# Mutants of a helical minibinder against a DUF3558 domain-containing protein

## The starting design

The starting design was a helical minibinder of 65 residues, modelled with its second and third helices lying against a DUF3558 domain-containing protein from Actinomycetes. All structures and outcomes here were computed, and none was checked by experiment.

Target sequence: MSTTRRISATAVAVLALTLTACATPRADAPAAAPPPPKLGDVRPAPPTSDIVAQGTVMDDAGEISLCTGPMTMIYPPQCSGIPLEGWDWAAADGEESAEGRTWGTYAVTGGFDGERITVTAPPIPLALYDPMAPEDPTGGAPGKTDEATLAEIQQTVTDRLGDEVQVAYVENGYVHVQVLWDDGTYQDAADAEFGDDVVIVTTLLQPVS

Starting binder sequence: MSEETFEYFYKKLEEAQKSKTAKEFYEKFGKIYQEILEKGEDVLYFFNKTQKEVAAFLYRLKRNR

In silico complex, binder last:
């Protein structure tokens, strides 16, 4: 005396036809917009025209770079950064040499492809470089975010962007972040994630004006 | 870095700018950097705020040789 509780499946067939709505194409509603990317999820495209950058050019045994990271303050100094192509010390002025290193501090003009700068004009010793002051994106207005919140945001930005951050600090109610380059990608992501007028993104590389 | 802390280190930078050689200057500036690090202060902030002044000093020092 076993197993007389077999139920026939015939009662279920009618309910299966009520699911044909899943197979019926609907007029497409606009797809829900994806969430905005967080800061650091998308990188800016490289600049499409020449840039100028201010900094130390270091030639260490033939490896020539524009310093972007921390500099050791020994003699001769040491740093690393963006490789330079087409650098010519004969076109430079104000360089120092010691112990197989040659270095100086310049305004450097060239094309940036995302990895290296190809020099396109004679460098200008930084002591002689007097550009127009960059426009202050805050207009001098104090920010409205409290310092404890800004300190947390500064840490988040630094963690997300890593080596892209040249300097970051809290000042006058903002997080100031200098990166190598931004075409608006980083600023827009920061605004979307943290709100307008909280994070100010500036760049080491500036468009030639 | 607070404004008071910045002025403390900036005074040391002014004294380093009495150096007669680039080597002497870098030795003094290196000590400033180490003290900033030892105090847990922001050395990149200090470098960023003083880079042009340091560049101008070293350029003048080379020209006065």
């Amino acid at each position: 005396m076993s197993t007389t509780r077999r139920i026939s499946a015939t009662a279920v067939a009618v309910l299966a036809l009520t699911l044909t709505a899943c197979a019926t194409p609907r007029a497409d509603a606009p797809a829900a917009a994806p969430p905005p990317p967080k800061l650091g999820d998308v990188r800016p495209a490289p600049p499409t025209s020449d840039i100028v950058a201010q900094g130390t050019v270091m030639d260490d045994a033939g490896e020539i770079s524009l310093c972007t990271g921390p500099m050791t303050m020994i003699y001769p100094p040491q740093c690393s950064g963006i490789p330079l192509e087409g650098w010519d010390w004969a076109a430079a002025d104000g360089e120092e040499s010691a112990e197989g290193r040659t270095w100086g501090t310049y305004a450097v003009t060239g094309g940036f492809d995302g990895e290296r700068i190809t020099v396109t004009a004679p460098p200008i010793p930084l002591a002689l470089y007097d550009p127009m002051a960059p426009e202050d994106p805050t207009g001098g207005a104090p920010g409205k975010t409290d310092e404890a919140t800004l300190a947390e945001i500064q840490q988040t930005v630094t963690d997300r962007l890593g080596d892209e951050v040249q300097v970051a600090y809290v000042e006058n109610g903002y997080v100031h972040v200098q990166v190598l380059w931004d075409d608006g990608t980083y600023q827009d992501a920061a605004d979307a994630e943290f709100g307008d007028d909280v994070v100010i993104v500036t760049t080491l590389l500036q468009p030639v004006s | 870095m607070s404004e008071e802390t910045f002025e403390y280190f900036y005074k040391k930078l002014e004294e380093a700018q009495k150096s007669k050689t680039a080597k002497e200057f870098y030795e003094k500036f290196g000590k400033i950097y180490q003290e900033i690090l030892e105090k847990g202060e922001d050395v990149l902030y200090f470098f960023n705020k003083t880079q042009k002044e340091v560049a101008a000093f070293l350029y003048r020092l080379k020209r006065n040789r």

Helix 2 rested on a target loop: binder Lys23, Tyr26, Phe29 and Tyr33 covered the stretch around target Met73 and Tyr75. Helix 3 took a longer path. It began near target Pro70 and Tyr169, crossed Thr105 and Leu126, and ended beside the target's acidic segment from Asp93 to Glu96.

Each mutant was built on and compared with the best design so far, called the template. The starting design was the first template.

## Asparagine in place of Tyr59

Binder Tyr59, on helix 3, hydrogen-bonded to target Asp93 and lay against Gly94, Pro125, Ala127 and Leu128. The asparagine mutant underperformed badly in silico and was dropped. It could not be placed reliably on the target. Asparagine can form hydrogen bonds, but was probably too short and polar to cover the surface under the ring.

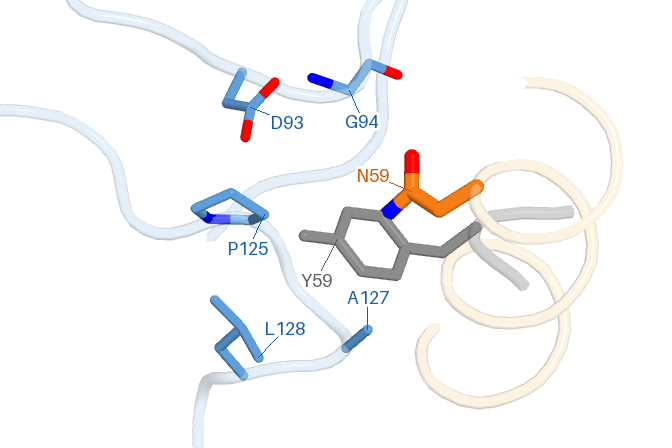
Asparagine in place of Tyr59 near target Asp93, Gly94, Pro125, Ala127 and Leu128, with the old side chain gray, the new one orange and target residues blue. Here and below, any dashes link polar atoms that lie close in one sampled model; some don't hold up in repeat predictions, and the text doesn't count them.

## Methionine in place of Lys23

Binder Lys23, on helix 2, leaned against target Tyr75. With methionine there, the design was far inferior by the score, and lysine stayed. No dependable binding geometry emerged. Methionine ordinarily sits well against aromatic rings, so the contacts did not explain the loss.

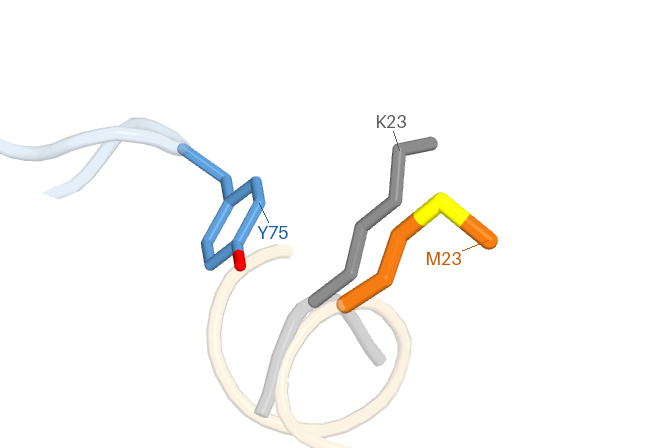
Methionine in place of Lys23 beside target Tyr75, with the mutant overlaid on the template's pose.

## Leucine in place of Gln51

Binder Gln51, midway along helix 3, only grazed target Gly55 and Thr56. The leucine mutant outperformed the starting design in silico and became the template. Leu51 settled against target Thr105 and Leu126, and new contacts elsewhere included a hydrogen bond from binder Tyr45 to target Glu171. Leucine likely buried nonpolar surface that glutamine had left unused.

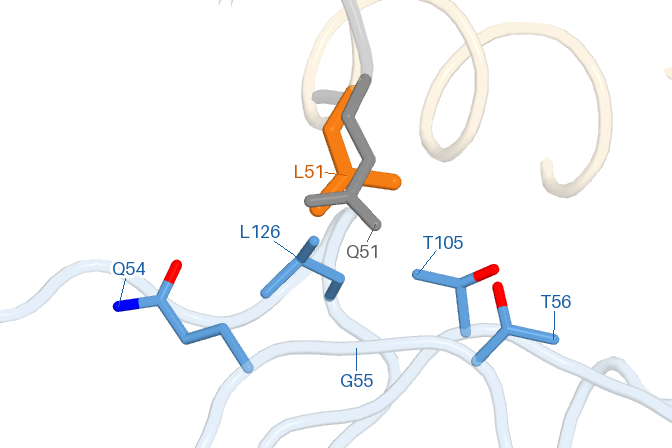
Leucine in place of Gln51 among target Gln54, Gly55, Thr56, Thr105 and Leu126.

## Glutamate in place of Tyr26, leucine in place of Lys62

Binder Tyr26 nestled among target Met73, Tyr75, Pro77 and Trp103, hydrogen-bonding to the tryptophan. Binder Lys62 lay along target Gly94 and Glu95 and bonded to the latter's backbone. Changing both made the design far inferior by the score, and neither mutation was kept.

Glu26 retained only target Tyr75 and brought its negative charge close to target Glu96, which Leu62 now touched. Lost ring packing, charge repulsion and the missing backbone bond could each have contributed.

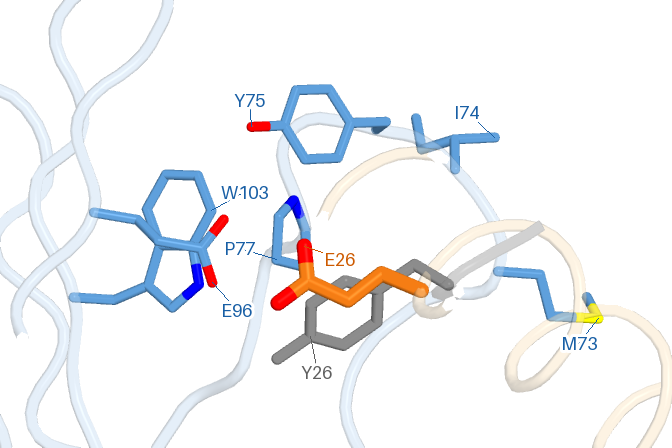
Glutamate in place of Tyr26 near target Met73, Tyr75, Pro77, Glu96 and Trp103.

## Leucine in place of Tyr59

In the template, binder Tyr59 bridged target Asp93 and Gly94 on one side and Pro125, Ala127 and Leu128 on the other. The leucine mutant underperformed in silico and was set aside. Leu59 reached only target Ala127 and Leu128, although binder Arg63 picked up a salt bridge to target Asp93. An aliphatic side chain apparently did only part of the tyrosine's job.

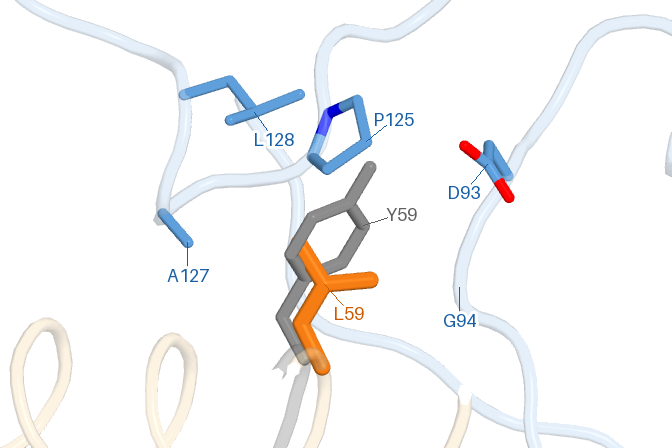
Leucine in place of Tyr59, with target Asp93, Gly94, Pro125, Ala127 and Leu128.

## Arginine in place of Tyr26, alanine in place of Phe29

Both binder rings touched target Met73, and Tyr26 also met target Tyr75, Pro77 and Trp103. The double mutant underperformed by a wide margin in silico, leaving the template unchanged. Arg26 touched target Tyr75 and formed a salt bridge with target Glu96, while Ala29 made no lasting contact. The charge pair seemingly could not repay the lost aromatic packing, though the cost of each mutation was not separated.

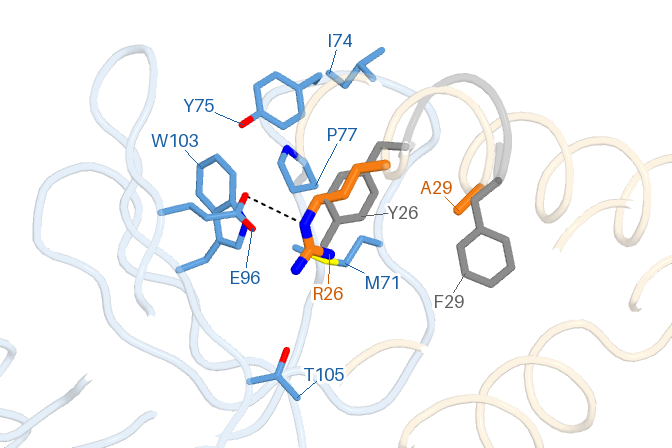
Arginine in place of Tyr26 and alanine in place of Phe29, near target Met71, Tyr75, Pro77, Glu96 and Trp103.

## Arginine in place of Tyr59

This mutation put a positive charge where binder Tyr59 had bonded to target Asp93 and covered the patch around Pro125 and Ala127. By the score it was far inferior, and tyrosine remained. The model found no convincing placement for the mutant. Despite the nearby acid, a flexible, charged chain was probably a poor substitute for a ring on this partly nonpolar surface.

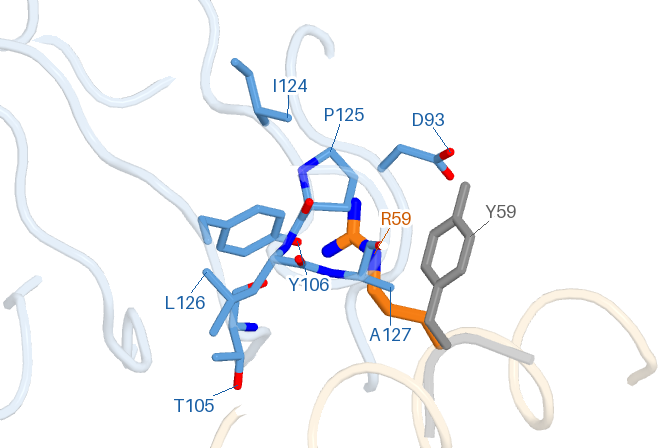
Arginine in place of Tyr59, overlaid on the template's pose near target Asp93, Thr105, Pro125, Leu126 and Ala127.

## Phenylalanine in place of Tyr33, serine in place of Asn48

Binder Tyr33 rested on target Met73, while binder Asn48 brushed target Val167 and Gln178. The mutant was about level with the template in silico and was not adopted. Phe33 kept the methionine contact, and Ser48 still skimmed the valine. Neither the tyrosine hydroxyl nor the asparagine amide appeared essential in this template.

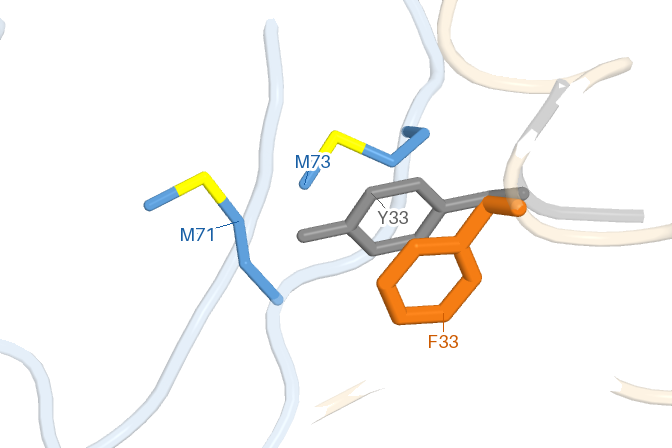
Phenylalanine in place of Tyr33 beside target Met71 and Met73.

## Methionine in place of Gly30

Binder Gly30, among the aromatic residues of helix 2, made only glancing contact with target Met73. The methionine mutant underperformed severely in silico and was discarded. Its position on the target was uncertain. Glycine may have left room for the target loop that a long side chain would crowd.

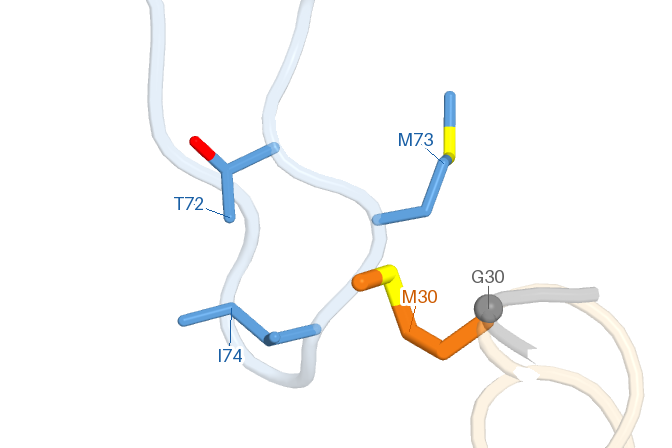
Methionine in place of Gly30, overlaid on the template's pose beside target Thr72, Met73 and Ile74.

## Valine in place of Ala56, lysine in place of Arg63

On helix 3, binder Ala56 scarcely reached target Ala127, and binder Arg63 had no consistent partner. The double mutant was superior by the score, and both mutations entered the template.

Val56 sat against target Ala127, and Lys63 formed a salt bridge with target Asp93. Binder Lys52 also gained contact with target Ala127 and a hydrogen bond to the backbone of target Tyr129. Fuller packing, the charge pair or both could have produced the gain, since neither mutation was tested alone.

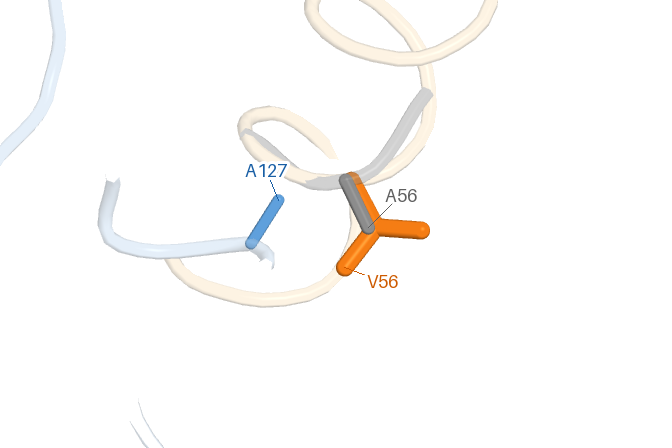
Valine in place of Ala56 next to target Ala127.

## Methionine in place of Phe29

Binder Phe29 was one of the rings around target Met73. With methionine there, the design roughly matched the template by the score, and phenylalanine was retained. Met29 touched the same target residue, suggesting that nonpolar bulk mattered more here than aromaticity.

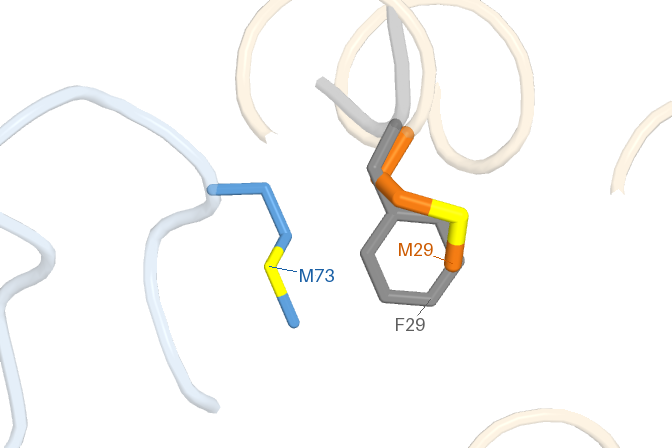
Methionine in place of Phe29 next to target Met73.

## Methionine in place of Arg65

Arg65, the binder's last residue, formed a salt bridge with target Glu96. Methionine made little difference in silico and was not carried forward. Met65 found no stable partner on the target. The bridge was probably worth little, as is common for charge pairs at a mobile chain end.

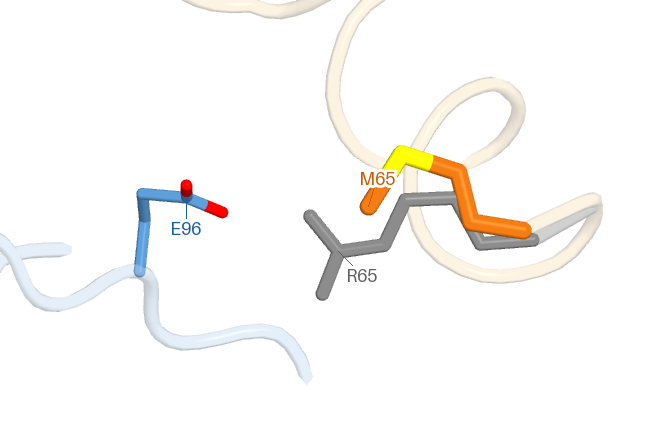
Methionine in place of Arg65 near target Glu96.

## Methionine in place of Ala55, histidine in place of Arg65

Binder Ala55 sat against target Thr105 and Leu126, and binder Arg65 paired with target Glu96. The combined mutant proved far inferior by the score and was rejected. It gave no trustworthy complex from which to read contacts. Because losing Arg65 had been tolerated, crowding at position 55 was the likelier cause, but an effect of histidine was not excluded.

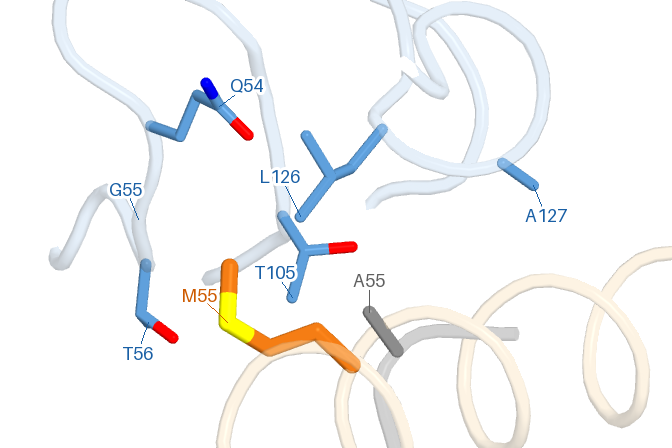
Methionine in place of Ala55 among target Gln54, Gly55, Thr56, Thr105, Leu126 and Ala127.

## Glutamine in place of Phe47

Binder Phe47, on helix 3, had contacted target Met73 in the starting design, but in the template it only brushed target Met71. The glutamine mutant outperformed the template in silico and replaced it.

Gln47 hydrogen-bonded to the backbone of target Gly69 and Met71 and lay against that methionine. Nearby, binder Val43, Leu44 and Tyr45 gained contacts with target Pro70, Gln166 and Val167, respectively, although binder Lys49 lost its salt bridge to target Glu171. The amide likely satisfied backbone groups in the loop for which a phenyl ring offered no partner.

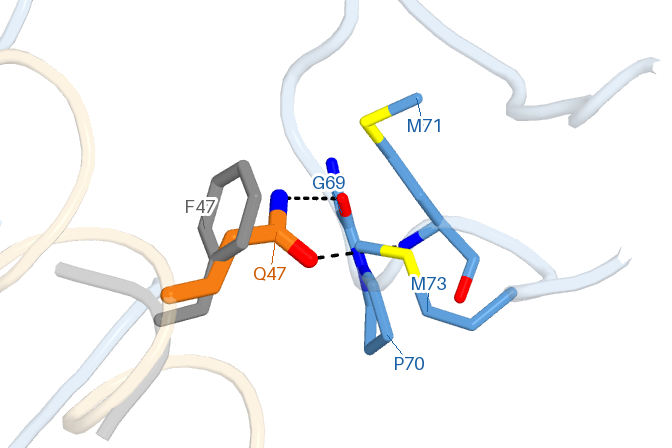
Glutamine in place of Phe47 beside target Gly69, Pro70, Met71 and Met73.

## Phenylalanine in place of Lys23

Binder Lys23 still lay against target Tyr75. The phenylalanine mutant was comparable to the template by the score, so lysine stayed. Phe23 met the same tyrosine, implying that a positive charge was not required. The earlier loss with methionine, on a different template, remained unexplained.

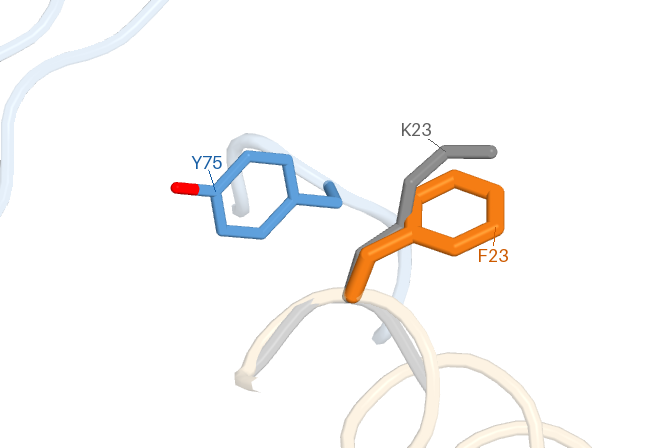
Phenylalanine in place of Lys23 beside target Tyr75.

## Asparagine in place of Arg65

This mutation put a short, neutral side chain where binder Arg65 had paired with target Glu96. Performance in silico was essentially unchanged, and the template stood. Asn65 made no persistent contact, which again suggested that the terminal salt bridge was dispensable.

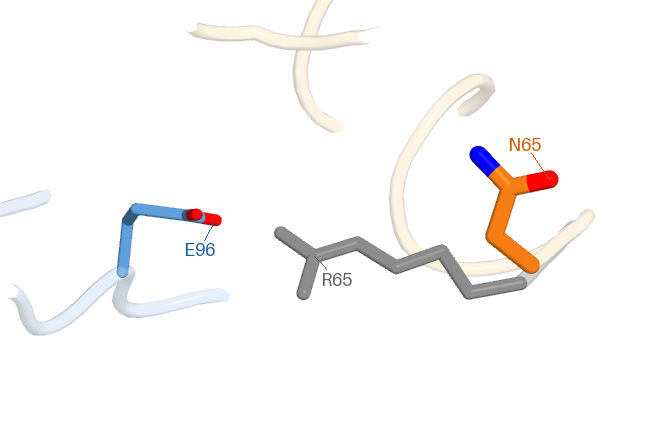
Asparagine in place of Arg65 near target Glu96.

## Valine in place of Gln47

Binder Gln47 held the backbone of target Gly69 and Met71 through hydrogen bonds. Valine was inferior by the score, and glutamine was kept. Val47 did not engage the target consistently, and binder Val43 and Leu44 lost contacts with target Gly69, Pro70 and Gln166. Together with the phenylalanine result, this pointed to a need for reach and hydrogen bonding, beyond simply removing a bulky ring.

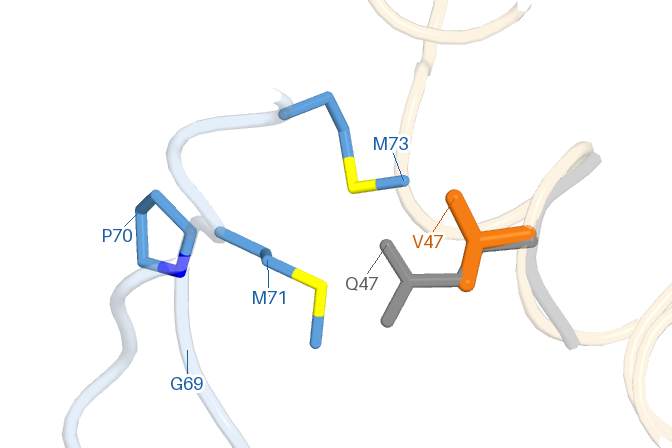
Valine in place of Gln47 beside target Gly69, Pro70, Met71 and Met73.

## Aspartate in place of Tyr45

Binder Tyr45 lay across the target's strand residues Val167 and Tyr169 and hydrogen-bonded to its Glu171. The aspartate mutant performed on a par with the template in silico and was not adopted. Asp45 kept only the valine contact. The contacts did not show why giving up the others cost so little.

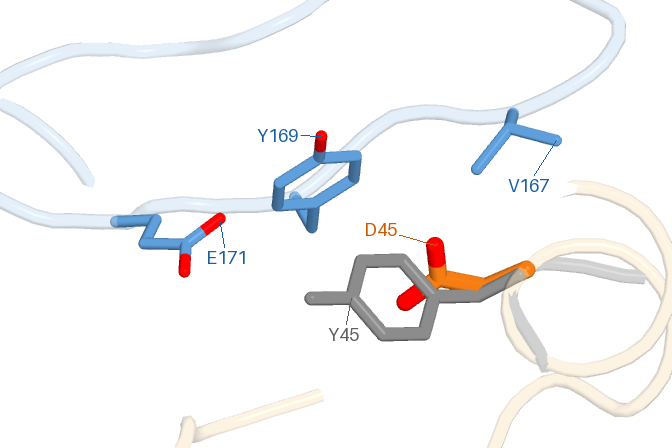
Aspartate in place of Tyr45 near target Val167, Tyr169 and Glu171.

## The best design

The best design carried glutamine in place of Phe47, leucine in place of Gln51, valine in place of Ala56 and lysine in place of Arg63, all on helix 3. It was far superior to the starting design by the score, and its interface was predicted with confidence.

Final binder sequence: MSEETFEYFYKKLEEAQKSKTAKEFYEKFGKIYQEILEKGEDVLYFQNKTLKEVAVFLYRLKKNR

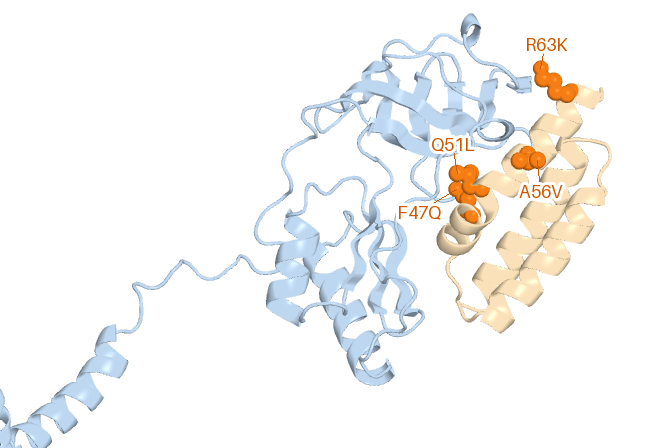
The whole final complex, with the target pale blue, the binder pale orange and the side chains that differ from the start as orange spheres.

## What this target wants from a binder

The predictions favored tyrosine at binder position 59, where it joined a hydrogen bond to target Asp93 with packing around target Pro125, Ala127 and Leu128. Binder Tyr26 appeared to be a similar anchor between the target's Met73 loop and Trp103, although it was only changed alongside other residues. Nonpolar bulk at binder positions 29 and 33 suited target Met73.

Along helix 3, the models favored glutamine at position 47 for the target's loop backbone, and leucine at 51 for target Thr105 and Leu126. Valine at 56 and lysine at 63 were favored as a pair, facing target Ala127 and Asp93. Binder positions 45 and 65 tolerated the single mutations tried, even when polar contacts disappeared.

The predictions argued against trading either anchoring tyrosine for a charged residue, even one complementary to a nearby acid, and against asparagine or leucine at 59. Position 23 accepted lysine or phenylalanine, but methionine fared poorly. They also favored keeping binder Gly30 and, less certainly, Ala55 small, since the target seemed to leave little room at either.